Substitutions in a minibinder against a DUF1330 protein

The target is a DUF1330 domain-containing protein from Alphaproteobacteria.

Target sequence: MPKGYWVSAHRNLPDTDKYEAYAKLAVPAIEKNGGRFLVRSVTETAVENGLTGFRTVVIEFNSYEQAVAAYHSESYQNAVKELGGTQDRDFRIIEGN

Starting binder sequence: NKFYLTRLSSNIYVLKAYDEEKGSFPDEVFVGRRRGNYITFFVFIDGKEYTKEYKLKSPDSDDEEEILEAFKEFIEEVEKLQ

All structures and binding effects described here are computed predictions, not experimental findings.

What binding outcome is expected for the binder substitutions F25W and V31P, relative to the starting design?

Prediction: Likely much impaired. In the starting binder, F25 rests against target E74, and V31 against target E65, V68 and A69. The mutant cannot be placed reliably on the target, so its contacts are unknown. Proline may distort the strand carrying position 31, though the bulkier tryptophan could also contribute. The starting design remains the running best.

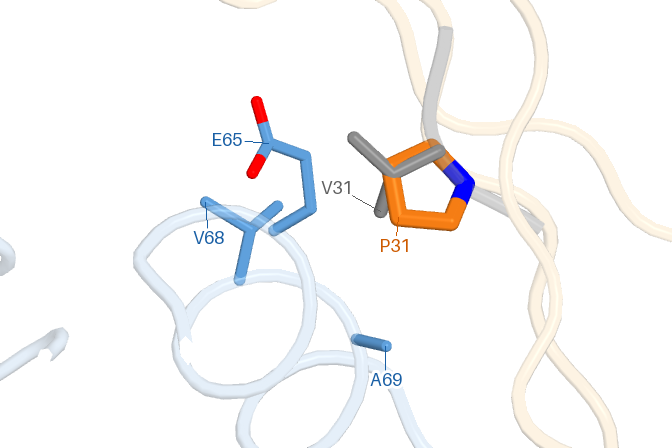
V31P beside target E65, V68 and A69, with the old side chain gray, the new one orange and target residues blue. Dashes in these pictures mark polar contacts in a single prediction; only those that persist from model to model count as bonds in the text.

Evaluate V14I with T40K: better binder, worse binder, or equivalent?

Prediction: Better binder. Strand position 14 keeps its contact with target H72, and isoleucine's extra carbon may cover the ring more fully. Position 40 has no steady contact before or after. Elsewhere, binder K16 now lies against H72, and binder D27 gains a hydrogen bond to target N33. Both substitutions enter the running best.

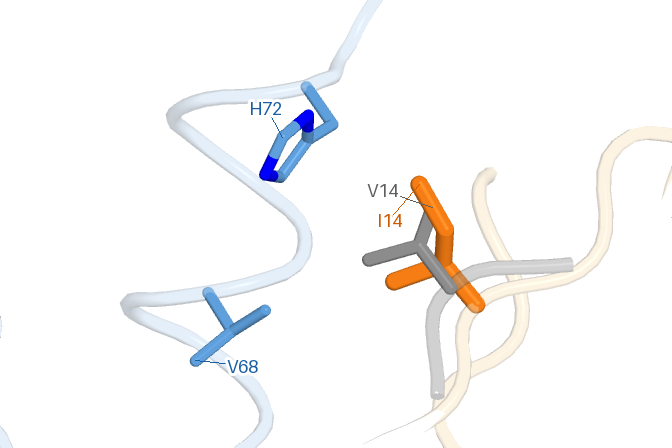
V14I with target V68 and H72.

Do V29I and E49N weaken binding?

Prediction: Yes, greatly. Loop residue V29 sits against target A69 and H72, whereas isoleucine meets A69 and S73. Binder K16 loses its hold on H72, and binder F25 leaves target E74, suggesting that the larger side chain displaces its neighbors. Position 49 only grazes the target in either form. The pair is discarded.

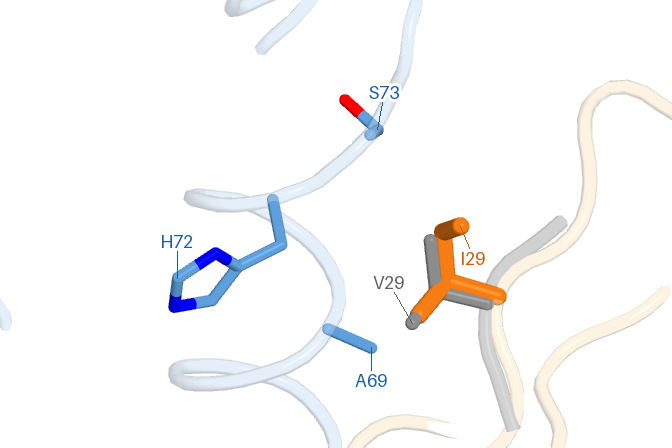
V29I with target A69, H72 and S73.

Should the combination of V29T, V31N and F42H be avoided?

Prediction: Yes, binding drops sharply. The original binder residues cover a target helix at E65, V68, A69 and H72. All the replacements are more polar, and burying polar groups without partners is costly. That is a plausible cause, but the mutant has no reliable bound arrangement to inspect. The running best stands.

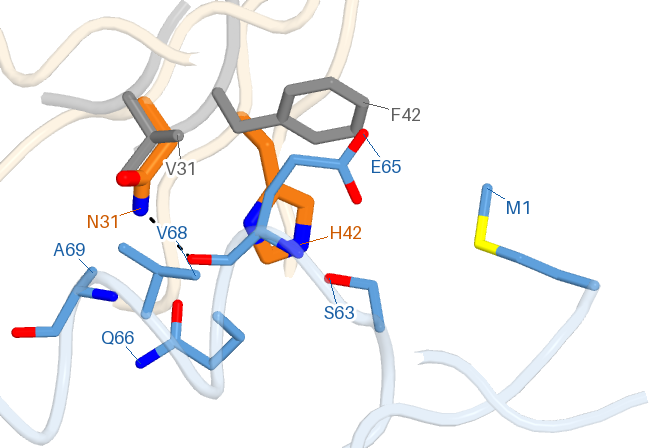
V31N and F42H with target M1, S63, E65, Q66, V68 and A69.

Are L8I, F42L and E49Q together expected to enhance or reduce affinity?

Prediction: Expected to reduce it greatly. Strand residue L8 presses on target H72, which isoleucine only brushes. L42 keeps the contact with target E65 and adds Q66, while Q49 remains marginal. Binder K40 gains a salt bridge to E65, but binder K16 loses H72 and binder D27 loses target N33. Loosening around H72 may outweigh the gains, and the mutant is dropped.

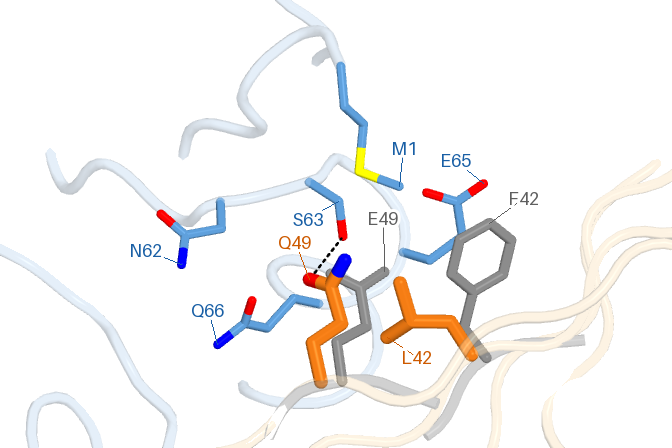
F42L and E49Q with target M1, N62, S63, E65 and Q66.

Do I12L and S61E sacrifice binding strength?

Prediction: No, strength improves. On its strand, I12 contacts target Y64, while leucine reaches both Y64 and V68. Branching farther from the backbone seems to suit this hydrophobic patch. Loop position 61 has no steady contact in either form, though its contribution cannot be separated. Both substitutions are kept.

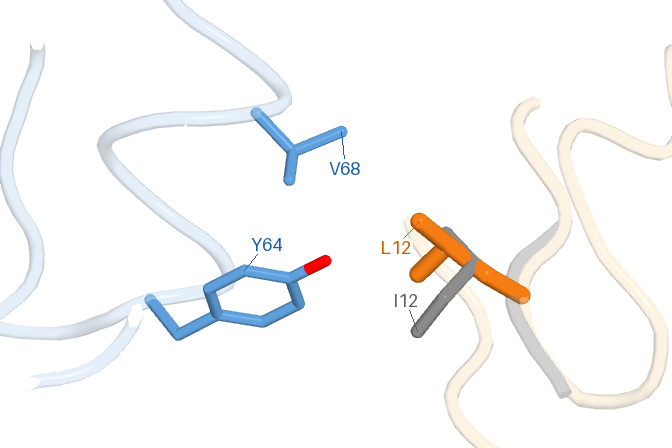
I12L with target Y64 and V68.

What is the expected outcome of I14V with R34K, relative to the running best?

Prediction: Likely impaired. Valine still touches target H72, and strand position 34 makes no steady contact as arginine or lysine. The contacts alone do not explain the loss, but it agrees with the earlier gain when isoleucine arrived at 14, so the extra carbon may matter. The running best is unchanged.

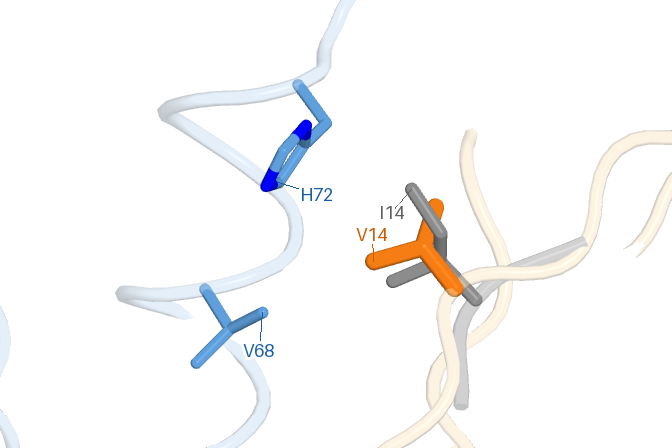
I14V with target V68 and H72.

Evaluate R34K, Y38E and E49A together: better, worse, or equivalent?

Prediction: Better binder. Strand positions 34 and 38 have no steady target contact before or after. Alanine removes the faint contact of E49 with target M1 and S63, and binder R33 now also lies against target E65. Trimming an acid near this acidic target surface may help, though no single substitution can be credited. All three are carried forward. The presence of R34K here makes I14V the likelier cause of the previous loss.

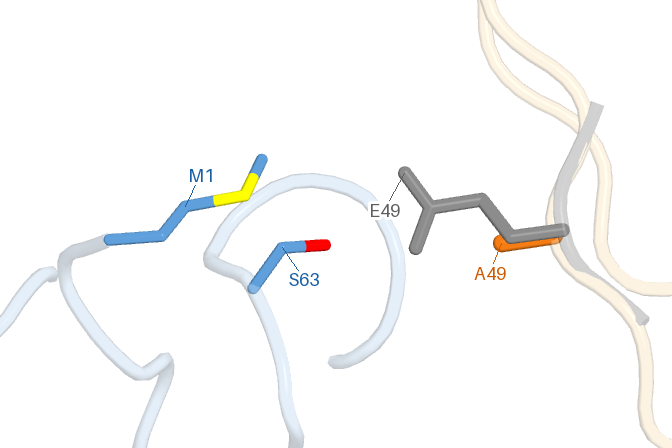
E49A with target M1 and S63.

Do N1M and E53I weaken binding?

Prediction: No, binding looks about the same. Neither the binder's first residue nor strand position 53 engages the target steadily, before or after, so the added hydrophobic surface apparently has nothing there to cover. Neither substitution is adopted.

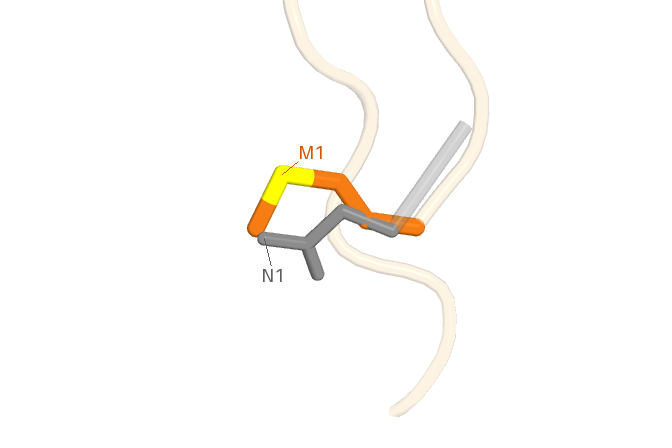
N1M, with no target residue close enough to be drawn.

Should V29P with R33W be avoided?

Prediction: Yes, binding falls steeply. Strand residue R33 forms salt bridges with target E65 and E95. Tryptophan preserves its packing against Y64 and E65 but has no charge to offer. P29 keeps target A69 and H72 and adds S73, and binder D27 gains a backbone hydrogen bond with target E74. However, binder K16 loses H72 and binder R35 loses a salt bridge to E95. Lost charge pairing probably contributes, and the mutant is set aside.

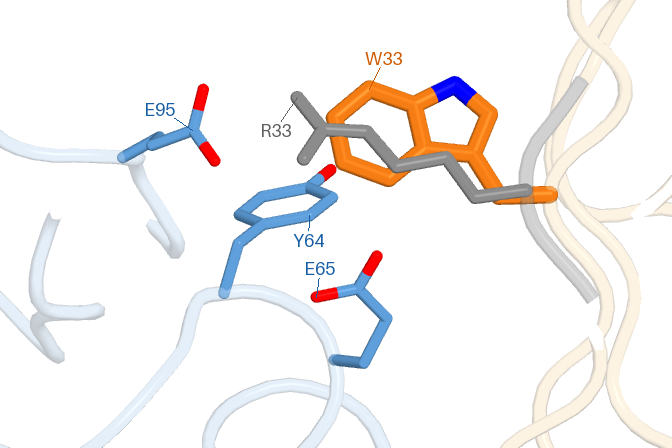
R33W with target Y64, E65 and E95.

Is the set A17V, P26L, I39L and P59A expected to enhance or reduce affinity?

Prediction: Expected to enhance it. Strand positions 17 and 39 and loop position 59 make no steady target contact, and position 26 only skims target E74 as either residue. Neighboring binder D27 gains a backbone-to-backbone hydrogen bond with E74. Removing proline may let this loop settle, although the other substitutions could act through the fold. All four join the running best.

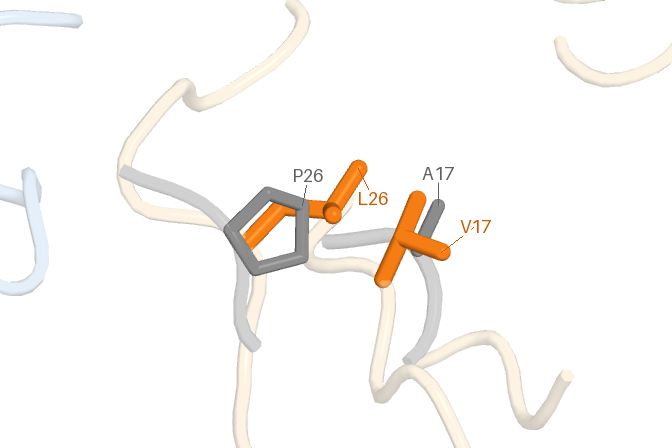
P26L and A17V, with no target residue close enough to be drawn.

Do I14Y, V29G, R33K and R35K sacrifice binding strength?

Prediction: Yes, a great deal. Y14 still meets target H72, but G29 gives up that contact and hardly reaches A69. K33 keeps the salt bridge to target E65 while losing E95 and the packing on Y64. K35 loses a slight contact with E95, and binder K16 loses its hydrogen bond to the H72 backbone. Lysine may be unable to span both acids as arginine's broad tip does. None of these is kept.

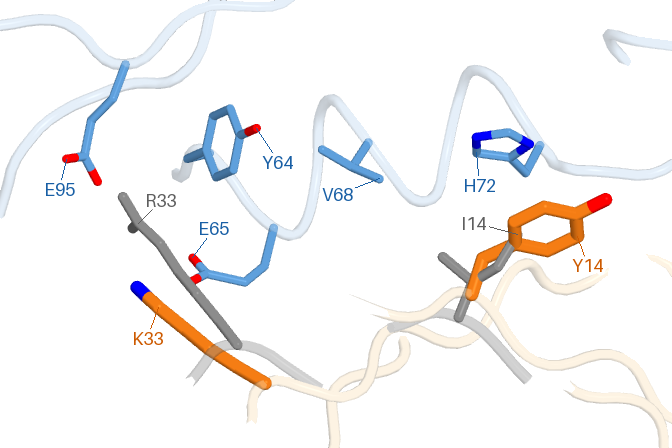
R33K and I14Y with target Y64, E65, V68, H72 and E95.

What outcome is expected for L12D with I14V, relative to the running best?

Prediction: Likely impaired. Aspartate still touches target Y64 and adds a hydrogen bond to it, but loses V68. V14 stays on target H72. Binder K40 and F42 gain contacts with target E65 and A69, respectively. A charge on the hydrophobic patch may be costly, but I14V is already suspect and could account for the loss. The running best stays.

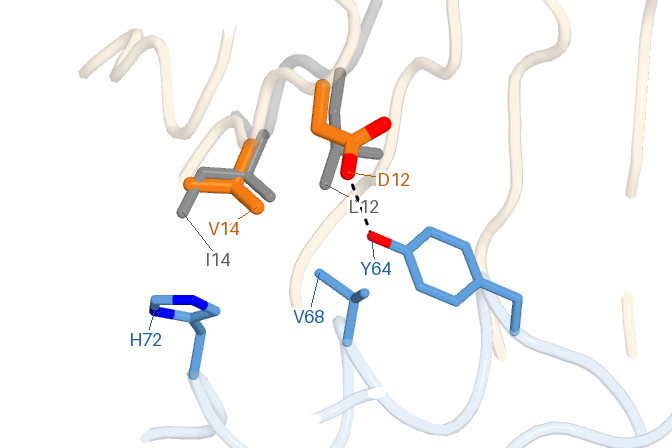
L12D and I14V with target Y64, V68 and H72.

Evaluate D27Q, R33W and F42N together: better, worse, or equivalent?

Prediction: Much worse binder. Loop residue D27 pairs with target K32 and hydrogen-bonds to E74 and S75, whereas neutral glutamine retains only the bonds to S75. W33 loses the salt bridges to target E65 and E95 and scarcely meets Y64. N42 keeps E65 but loses Q66. With several anchors diminished at once, the loss cannot be apportioned. The mutant is discarded.

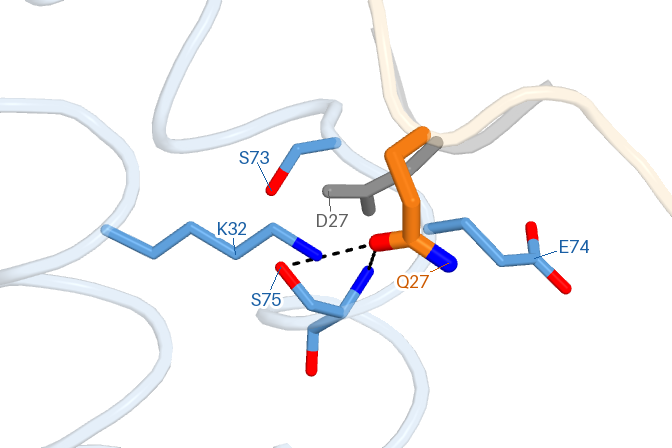
D27Q with target K32, S73, E74 and S75.

Do L8E, L12I, I14V and V29G weaken binding?

Prediction: No, binding looks roughly unchanged. E8 trades packing on target H72 for a hydrogen bond to it. I12 keeps target Y64 but loses V68, V14 stays on H72, and G29 only brushes A69. Binder K16 and F42 gain contacts with target E74 and A69, respectively. The new interactions may offset the lost packing. Glycine at 29 is thus tolerable in some settings, which points toward the other substitutions in the earlier V29G mutant. The running best is retained.

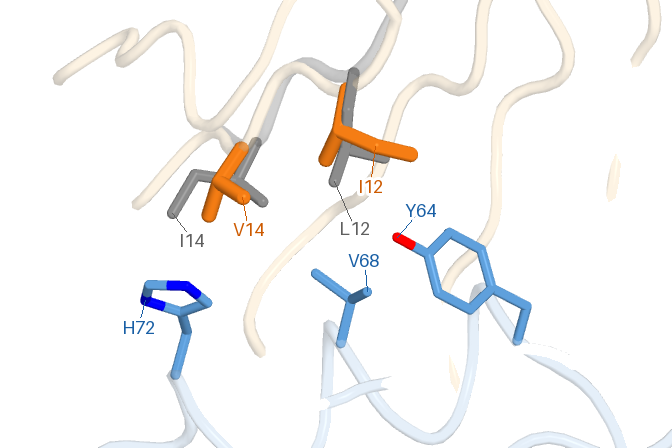
L12I and I14V with target Y64, V68 and H72.

Should K40R with F44Q be avoided?

Prediction: Yes, binding drops. Strand residue F44 lies across target N33, G34 and Q66. Glutamine replaces this with hydrogen bonds to Q66 and the backbone of target K32. Position 40 stays marginal, and binder F42 gains target A69. The new bonds probably fail to repay the loss of the ring's broad surface, though K40R is not tested alone. Neither is kept.

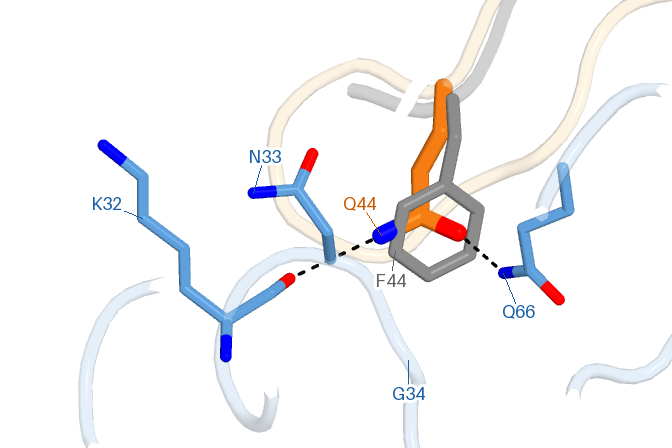
F44Q with target K32, N33, G34 and Q66.

The best design overall carries I12L, V14I, A17V, P26L, R34K, Y38E, I39L, T40K, E49A, P59A and S61E. It is predicted to bind far better than the starting design, with a confidently modelled interface.

Final binder sequence: NKFYLTRLSSNLYILKVYDEEKGSFLDEVFVGRKRGNELKFFVFIDGKAYTKEYKLKSADEDDEEEILEAFKEFIEEVEKLQ

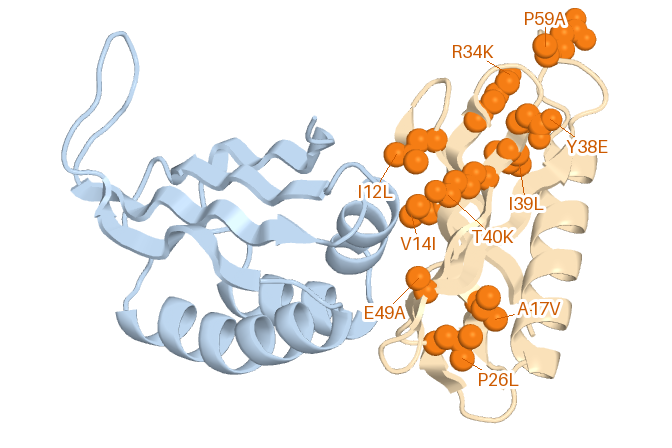
The final complex, with the target pale blue, the binder pale orange and side chains that differ from the start as orange spheres.

Against this target, the predictions favor hydrophobic cover over the helix running from Y64 to H72. Binder L12 suits Y64 and V68, L8 and I14 meet H72, and compact valines at 29 and 31 sit around A69. Binder F42 covers target E65 and Q66, F44 covers N33, G34 and Q66, and F25 rests on E74. Polar anchors complete the interface: binder K16 to the target H72 backbone, D27 to K32, E74 and S75, and R33 to both E65 and E95. Alanine suffices at peripheral position 49.

The predictions disfavor replacing R33 or D27, putting polar residues at 31, 42 or 44, and introducing proline at 31 or either proline or isoleucine at 29. Smaller or polar residues at 8, 12, 14 and 29 are tolerated in one combination but bring no predicted gain. Every mutant combines substitutions, so each preference is an inference.